# Designing a helical binder for a Ger(x)C spore germination protein

How can a small protein cover exposed hydrocarbon while also satisfying the charged groups around it? This site mixes nonpolar side chains with acids, lysines and open backbone. It belongs to a Ger(x)C family spore germination C-terminal domain-containing protein from Bacillaceae, and the binder is a 93-residue minibinder that meets it with three helices.

Target sequence: MNGDMAFKVSKGQQEGQAVLTSIYGEKIESVSKHESETKVTYNITLHGMVKDYPGWLDLRRMKNYKLLTRQLEKQINNDLLKLLLKFQDHEVDPLGVGDLVRAHSKKWNEEEFYETVYPKVTFDINLSIKLHKSGIGE

Starting binder: QKKSKDELMEAIQELFEQLVKVLEEEEEEEEDEDEKDEEKKEYDRSLYRAARILLLVILYGGGLTSEERERLLERFRRSLRRRARRKKRRRRQ

Modelled complex:
Amino acid sequence: MNGDMAFKVSKGQQEGQAVLTSIYGEKIESVSKHESETKVTYNITLHGMVKDYPGWLDLRRMKNYKLLTRQLEKQINNDLLKLLLKFQDHEVDPLGVGDLVRAHSKKWNEEEFYETVYPKVTFDINLSIKLHKSGIGE
Amino acid sequence: QKKSKDELMEAIQELFEQLVKVLEEEEEEEEDEDEKDEEKKEYDRSLYRAARILLLVILYGGGLTSEERERLLERFRRSLRRRARRKKRRRRQ
């Protein structure tokens, strides 16, 4: 699988693309149950190298680095949430939400969970992105 | 068992790619307008990026044991089979 991903970035009226490569990450999941509501929280840290970025976005400046990471975090968070909701809507569980909830439950009925609970699970995503510079001059 | 772990990761990657294609196919069946073609392209790019990021998190980070990967893989297969049976029933009705 090609590791490069392009993302739109902006600063005021300026628009461009940042290209990330060598992307990897980790996640930590947690489940909370309050009354009849089940919430799954994903704490995700992504790492990547900046392969390319617009000339007006000098990443040697911390302000621009934070601007980039915040825009990426927002875009990726929205994309991930949409994908999780798609899984939920199509009644597929590729991330094993059922297994996670089972581990935090004293009673478990798989059929009942996927019929009544999984469609109503809410998702929170806390995304942190760490960017390393490759080929960026000092 | 390094080889077994690598084989499971490849199978999960393939199933994720199949899942994304299935979701994209379902979207195309629901919409067929020129203005929606541009929104569809942006949506597809977003979906593919999200799927690739989830795969990278699962493959490298998530702390999944071999048992957890096998369980996830089996749930993927079961979920896809269940979805396929549901689509077959809708066509008959």

All structures and binding effects here are inferred by computation, and none has been observed experimentally. Each variant edits the running best, initially the starting binder, and replaces it only if predicted to bind better. Edits come in groups, so explanations for any single one are tentative.

## 1. L19Q+L23H+L56R

Binder Leu19 and Leu23, in helix 1, both touch target Phe87, while helix 2's Leu56 meets target Ile23. Is L19Q+L23H+L56R worth pursuing for binding?

Not for binding; the prediction is about unchanged, so the starting binder stays. Gln19 and His23 make no lasting contact, but Arg56 reaches target Met5 and hydrogen-bonds to the target's Ile23 backbone. That gain may offset the lost nonpolar contacts.

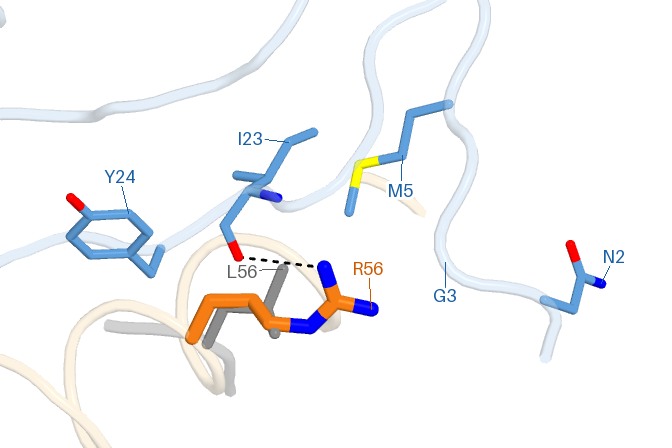
L56R near target Met5 and Ile23, with the old side chain gray, the new one orange and target residues blue. These views use one predicted model apiece and draw its polar contacts as dashes; the description keeps to bonds found in a majority of the models.

## 2. R69K+L80D+R83L

In binder helix 3, Arg69 and Leu80 have no steady partner, and Arg83 rests against target His90. Would R69K+L80D+R83L be predicted to bind weaker than the running best, or stronger?

Stronger, most likely, and it becomes the running best. Leu83 keeps target His90 and adds Val92, while Lys69 and Asp80 stay off the interface. The extra nonpolar contact is a plausible cause.

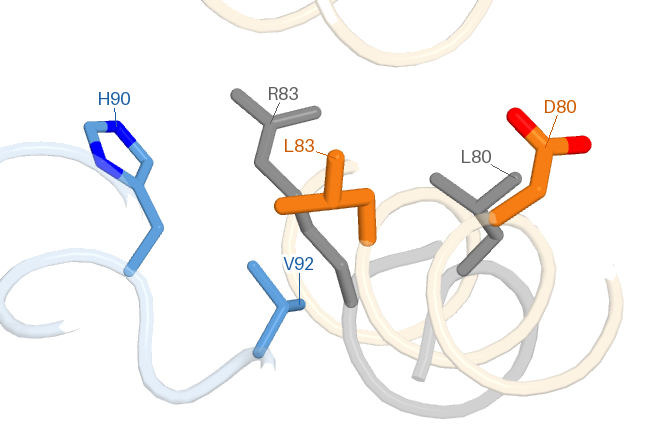
R83L and L80D, with target His90 and Val92.

## 3. F16Q+Y60R+F76Q

Binder Phe16 lies against target Phe87 and Pro94. Binder Phe76 shares that proline, and Tyr60 has no regular contact. What is the expected affinity change for F16Q+Y60R+F76Q?

A large decrease, with no dependable bound structure. Polar glutamines probably cover the target's nonpolar rings poorly, and losing three aromatics may also loosen the binder's fold.

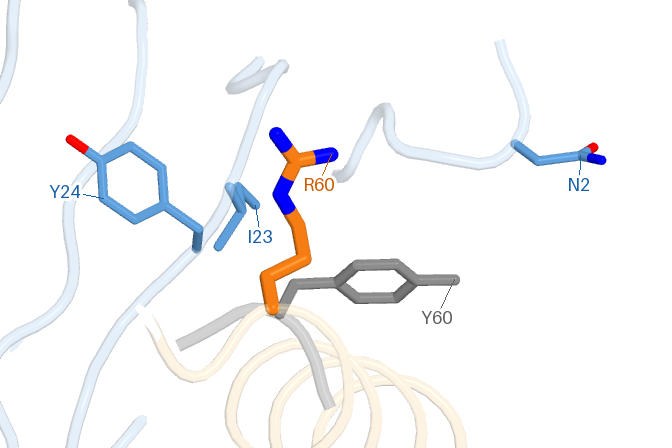
Y60R near target Asn2, Ile23 and Tyr24.

## 4. L19Y+L47I+I53F

Binder Leu19 touches target Phe87 and Pro94, and Leu47 touches target Leu83 and Lys86. Binder Ile53 nestles among target Met5, Leu46, Ile76 and Leu80. Is predicted binding lost with L19Y+L47I+I53F?

Yes, it declines sharply, and the binder cannot be placed reliably. The side chains remain largely hydrophobic, so shape is the suspect: a ring may overfill the space around position 53.

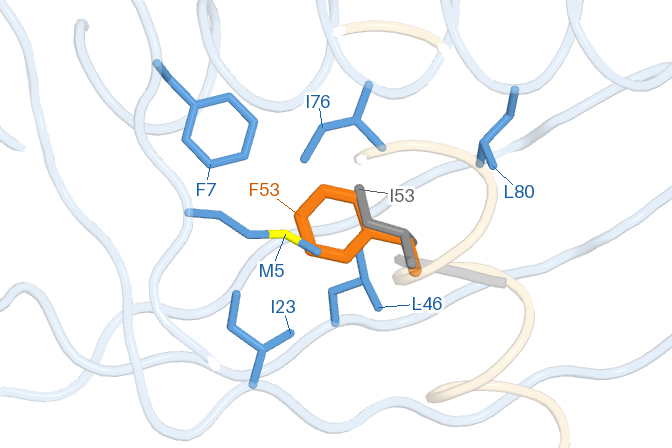
I53F among target Met5, Leu46, Ile76 and Leu80.

## 5. L23H+E24K+L56Y

Binder Leu23 spans target Lys86, Phe87 and His90. Binder Glu24 grazes that lysine, and Leu56 meets target Ile23. Does L23H+E24K+L56Y bring stronger predicted binding than the running best?

No, it weakens greatly. Tyr56 adds target Asn2 and Met5, but His23 only brushes target Lys86, Lys24 has no partner, and binder Phe16 loses its contacts. Helix 1 seems to lift away, although L23H was tolerated in variant 1's combination.

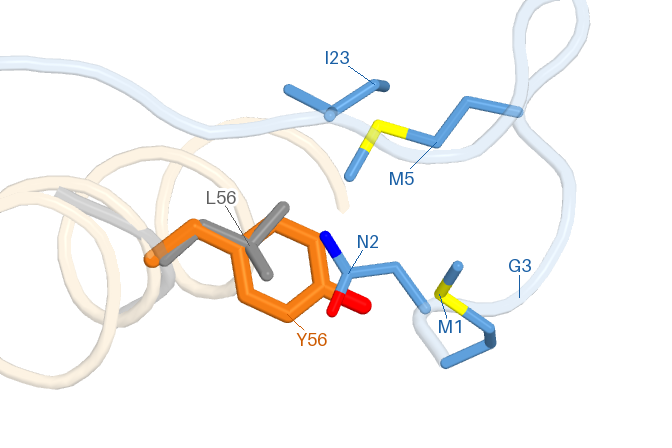
L56Y near target Asn2, Met5 and Ile23.

## 6. F16V+E17D+L23F

Binder Phe16 and Leu23 share target Phe87, while Glu17 now has no steady contact. Is F16V+E17D+L23F worth pursuing for binding?

No, it is predicted to bind far worse. Phe23 keeps the leucine's partners and adds target Leu83, but Val16 and Asp17 hold nothing. Valine is probably too short to stand in for the ring.

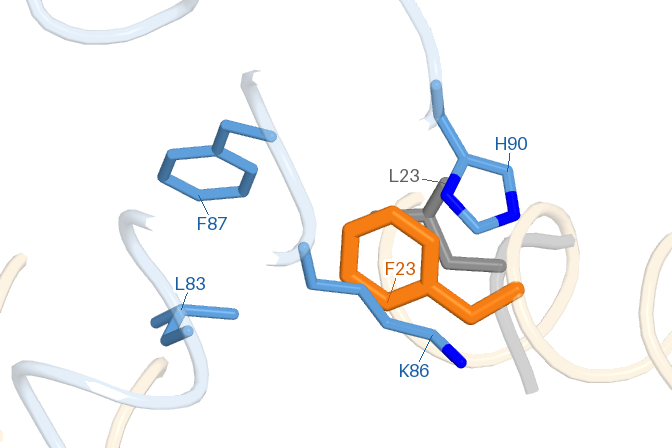
L23F beside target Leu83, Lys86, Phe87 and His90.

## 7. F16I+V20I+L56Y

Binder Phe16 covers target Phe87 and Pro94, Val20 touches target Leu83, and Leu56 touches target Ile23. Would F16I+V20I+L56Y be expected to bind weaker than the running best, or stronger?

Weaker, most likely. Tyr56 gains target Met5, but neither new isoleucine keeps a contact. Hydrophobicity alone appears insufficient at position 16, where reach and a flat face may matter.

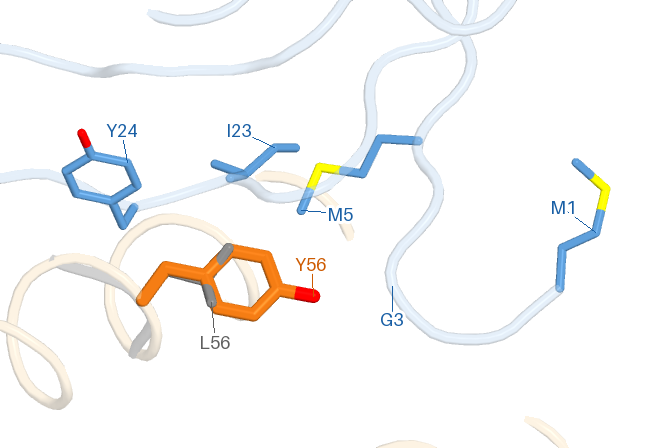
L56Y near target Met5, Ile23 and Tyr24.

## 8. E24D+R49H+I53D

Binder Arg49 forms a salt bridge with target Asp79, touches Phe7 and hydrogen-bonds to the Ala6 backbone. Binder Ile53 occupies its nonpolar hollow, and Glu24 skims target Lys86. What is the expected affinity change for E24D+R49H+I53D?

A steep decrease, leaving no trustworthy complex. Histidine lacks arginine's reach and dependable charge, and burying aspartate among hydrocarbons is probably costly.

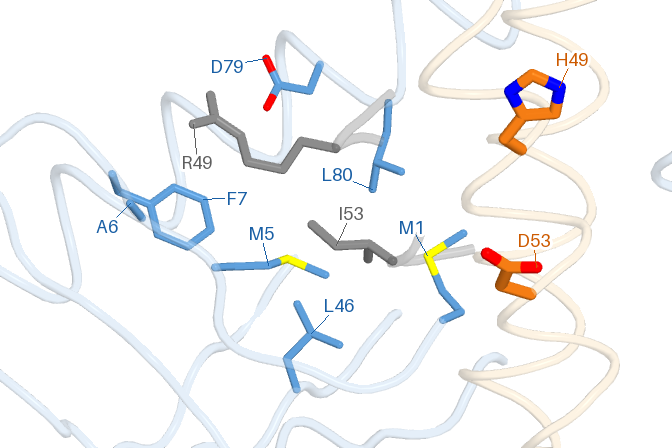
I53D and R49H laid onto the earlier design's pose, with target Ala6, Phe7, Leu46, Asp79 and Leu80.

## 9. I53T+R78K+R82I

Binder Ile53 contacts target Met5, Leu46, Ile76 and Leu80. In helix 3, Arg78 is unpaired, while Arg82 touches target Val92 and forms a salt bridge and backbone hydrogen bond with target Glu91. Is predicted binding lost with I53T+R78K+R82I?

No, it is gained, and this becomes the running best. Thr53 keeps all of isoleucine's partners except Met5, Lys78 pairs with target Glu110, and Ile82 retains Val92. Threonine's compact, branched shape may suit a hollow where phenylalanine and aspartate accompany losses, though the new salt bridge could equally explain the gain.

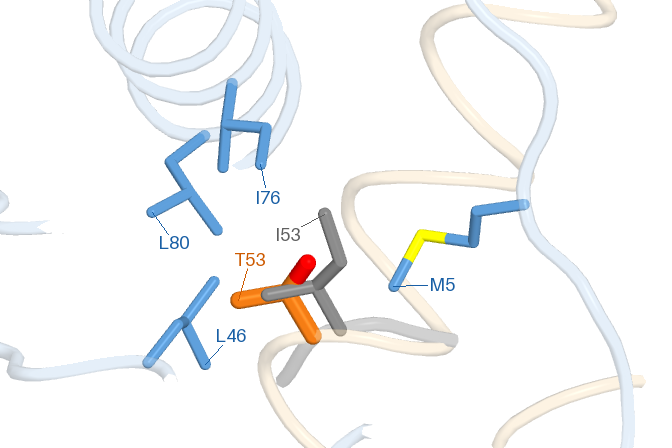
I53T with target Met5, Leu46, Ile76 and Leu80.

## 10. L19Q+S46P+A50V

Binder Leu19 touches target Pro94, Ser46 hydrogen-bonds to target Asp79, and Ala50 sits against target Asp79, Leu80 and Leu83. Does L19Q+S46P+A50V bring stronger predicted binding than the running best?

No, it weakens substantially. Gln19 makes only glancing contact, Pro46 loses the hydrogen bond, and Val50 gains no partners. Proline may distort helix 2 and valine may push it outward, as binder Arg49 and Thr53 also lose contacts.

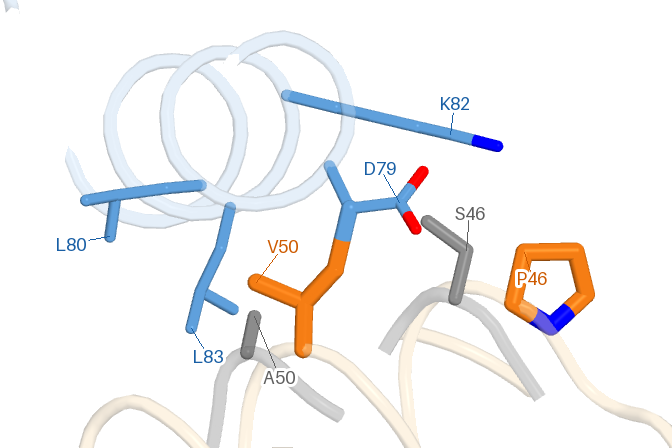
A50V and S46P beside target Asp79, Leu80 and Leu83.

## 11. R52H+L54I+V57L

Binder Arg52 touches target Met1 and Met5 and hydrogen-bonds to the Asn2 backbone. Binder Leu54 meets target Leu80 and Leu95, and Val57 lies along the target strand from Gly25 to Lys27. Is R52H+L54I+V57L worth pursuing for binding?

No, it is predicted to bind worse. Ile54 adds target Leu83 and Leu57 adds target Ile44, but His52 lacks the backbone hydrogen bond. That loss may outweigh the added packing.

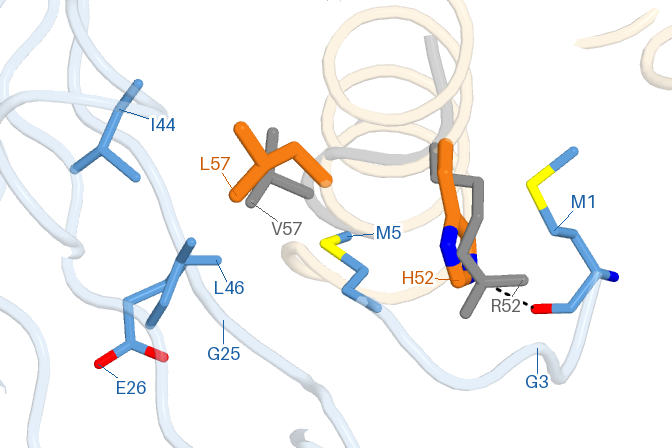
V57L and R52H, with target Met1, Met5, Gly25, Glu26 and Ile44.

## 12. L56I+Y60R+R75A

Binder Leu56 and Tyr60 both touch target Met1, with Leu56 also meeting Ile23. Binder Arg75 runs along the target loop from Pro94 to Gly96, bonding to its backbone and pairing with Asp99. Would L56I+Y60R+R75A be predicted to bind weaker than the running best, or stronger?

Much weaker, most likely, and its position on the target is uncertain. Alanine cannot supply arginine's polar bonds, though Y60R, shared with variant 3, may also contribute.

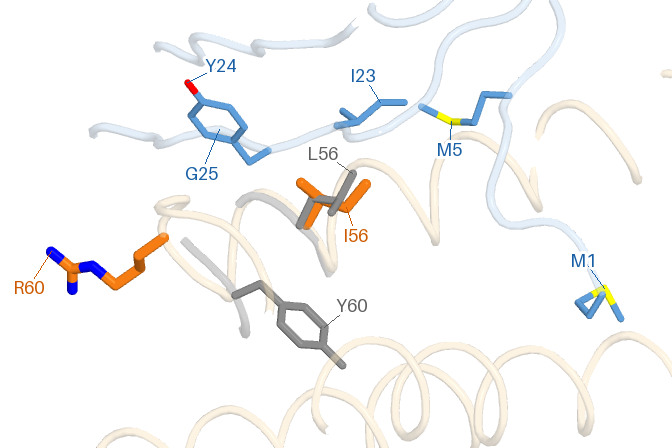
L56I and Y60R near target Met1, Ile23 and Tyr24.

## 13. F16Q+R52H+R86Q

Binder Phe16 covers target Phe87 and Pro94, and Arg52 holds the target's N-terminus. Binder Arg86 touches target His90 and pairs with Glu91. What is the expected affinity change for F16Q+R52H+R86Q?

A large decrease, with no convincing binding arrangement. Weakening an aromatic contact, a backbone bond and a salt bridge together probably loosens all three helices.

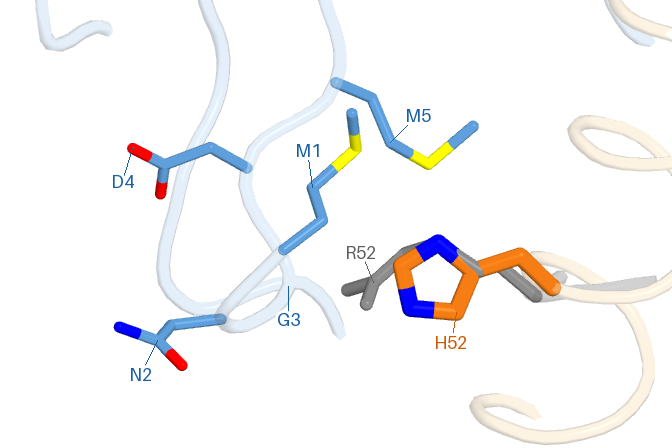
R52H beside the target stretch from Met1 to Met5.

## 14. F16Q+Y60R+R75A

Binder Phe16 and Arg75 both engage target Pro94, while Tyr60 touches target Met1. Is predicted binding lost with F16Q+Y60R+R75A?

Yes, it falls heavily, and no reliable placement emerges. The target's Pro94 loop would lose two partners at once, a plausible cause, though Y60R again cannot be ruled out.

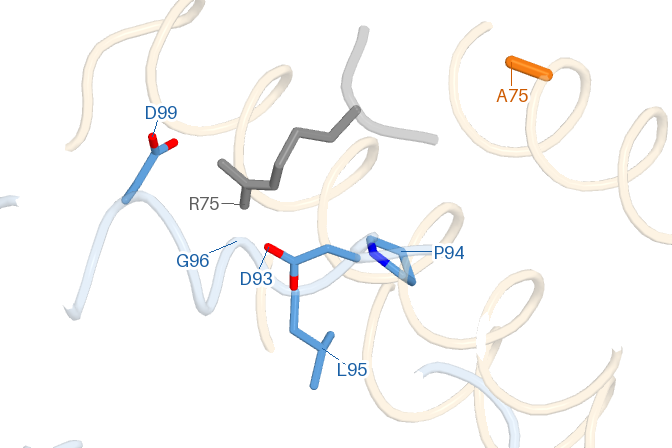
R75A laid onto the earlier design's pose, with target Pro94, Leu95, Gly96 and Asp99.

## 15. L23S+L47E+I82Y

Binder Leu23 spans target Lys86, Phe87 and His90, Leu47 touches target Leu83, and Ile82 touches target Val92. Does L23S+L47E+I82Y bring stronger predicted binding than the running best?

No, it weakens drastically, and the modelled complex is unreliable. Serine probably leaves target Phe87 less covered, while glutamate puts a charge against a leucine.

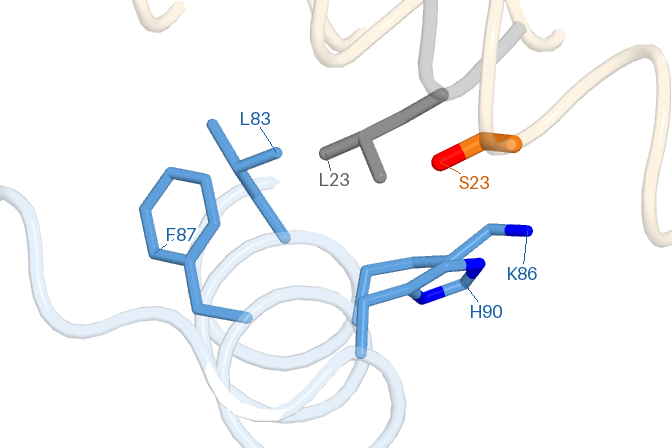
L23S laid onto the earlier design's pose, with target Leu83, Lys86, Phe87 and His90.

## 16. F16E+R52Q+L72H

Binder Phe16 rests on target Phe87 and Pro94, Leu72 grazes that proline, and Arg52 bonds to the target's Asn2 backbone. Is F16E+R52Q+L72H worth pursuing for binding?

No, it is predicted to bind far worse. The binder shifts, and all three new side chains make only faint contact. Glutamate likely suits the nonpolar patch poorly, and Gln52 does not keep the hydrogen bond.

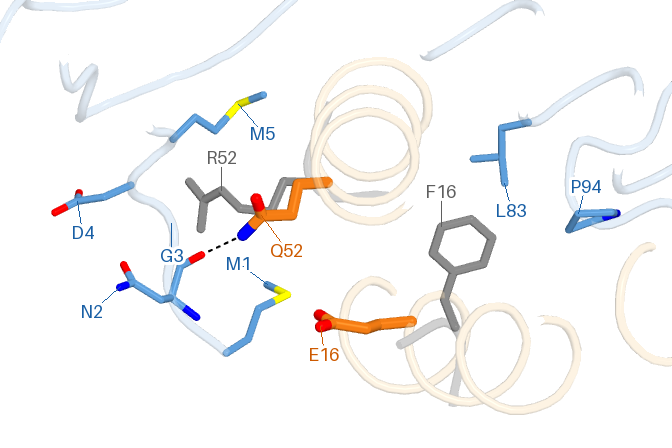
R52Q and F16E, with target Met1, Asn2, Met5 and Pro94.

## What this target wants

The overall best is variant 9, which carries R69K+L80D+R83L and I53T+R78K+R82I. It is predicted to bind far better than the starting binder, with a confidently modelled interface.

Final binder: QKKSKDELMEAIQELFEQLVKVLEEEEEEEEDEDEKDEEKKEYDRSLYRAARTLLLVILYGGGLTSEEKERLLERFRKSDRILARRKKRRRRQ

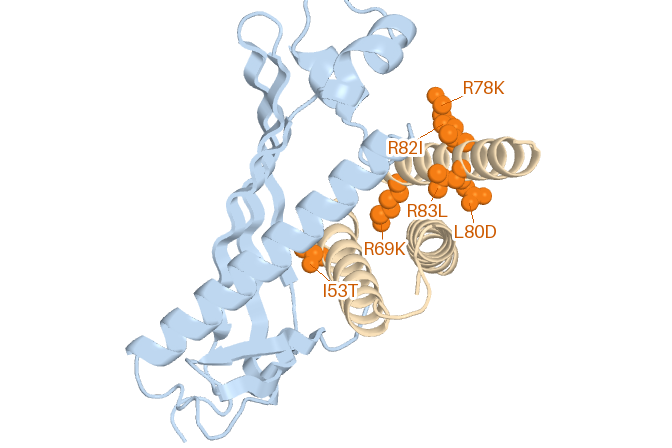
The whole final complex, with the target pale blue, the binder pale orange and side chains that differ from the start as orange spheres.

The predictions favor a nonpolar center. Binder Phe16 covers target Phe87 and Pro94, and every variant replacing it fares worse, although always alongside other edits. Binder Leu23, Leu47, Leu54 and Phe76 extend that cover. Where helix 2 sits close to the target, compact residues are favored: alanine at 50 and threonine at 53. Aliphatic residues at binder positions 82 and 83 suit target Val92.

Around this center, the predictions favor long, basic side chains. Binder Arg49, Arg75, Lys78 and Arg86 pair with target Asp79, Asp99, Glu110 and Glu91 respectively. Binder Arg52 holds the target's N-terminal backbone, and Ser46 donates a hydrogen bond to target Asp79.

Within the limits of grouped edits, the predictions argue against acids at binder positions 16, 47 and 53, a ring at 53, proline at 46, arginine at 60, and shortening Arg49, Arg52 or Arg75. Extra contacts from larger side chains do not appear to repay the loss of these anchors.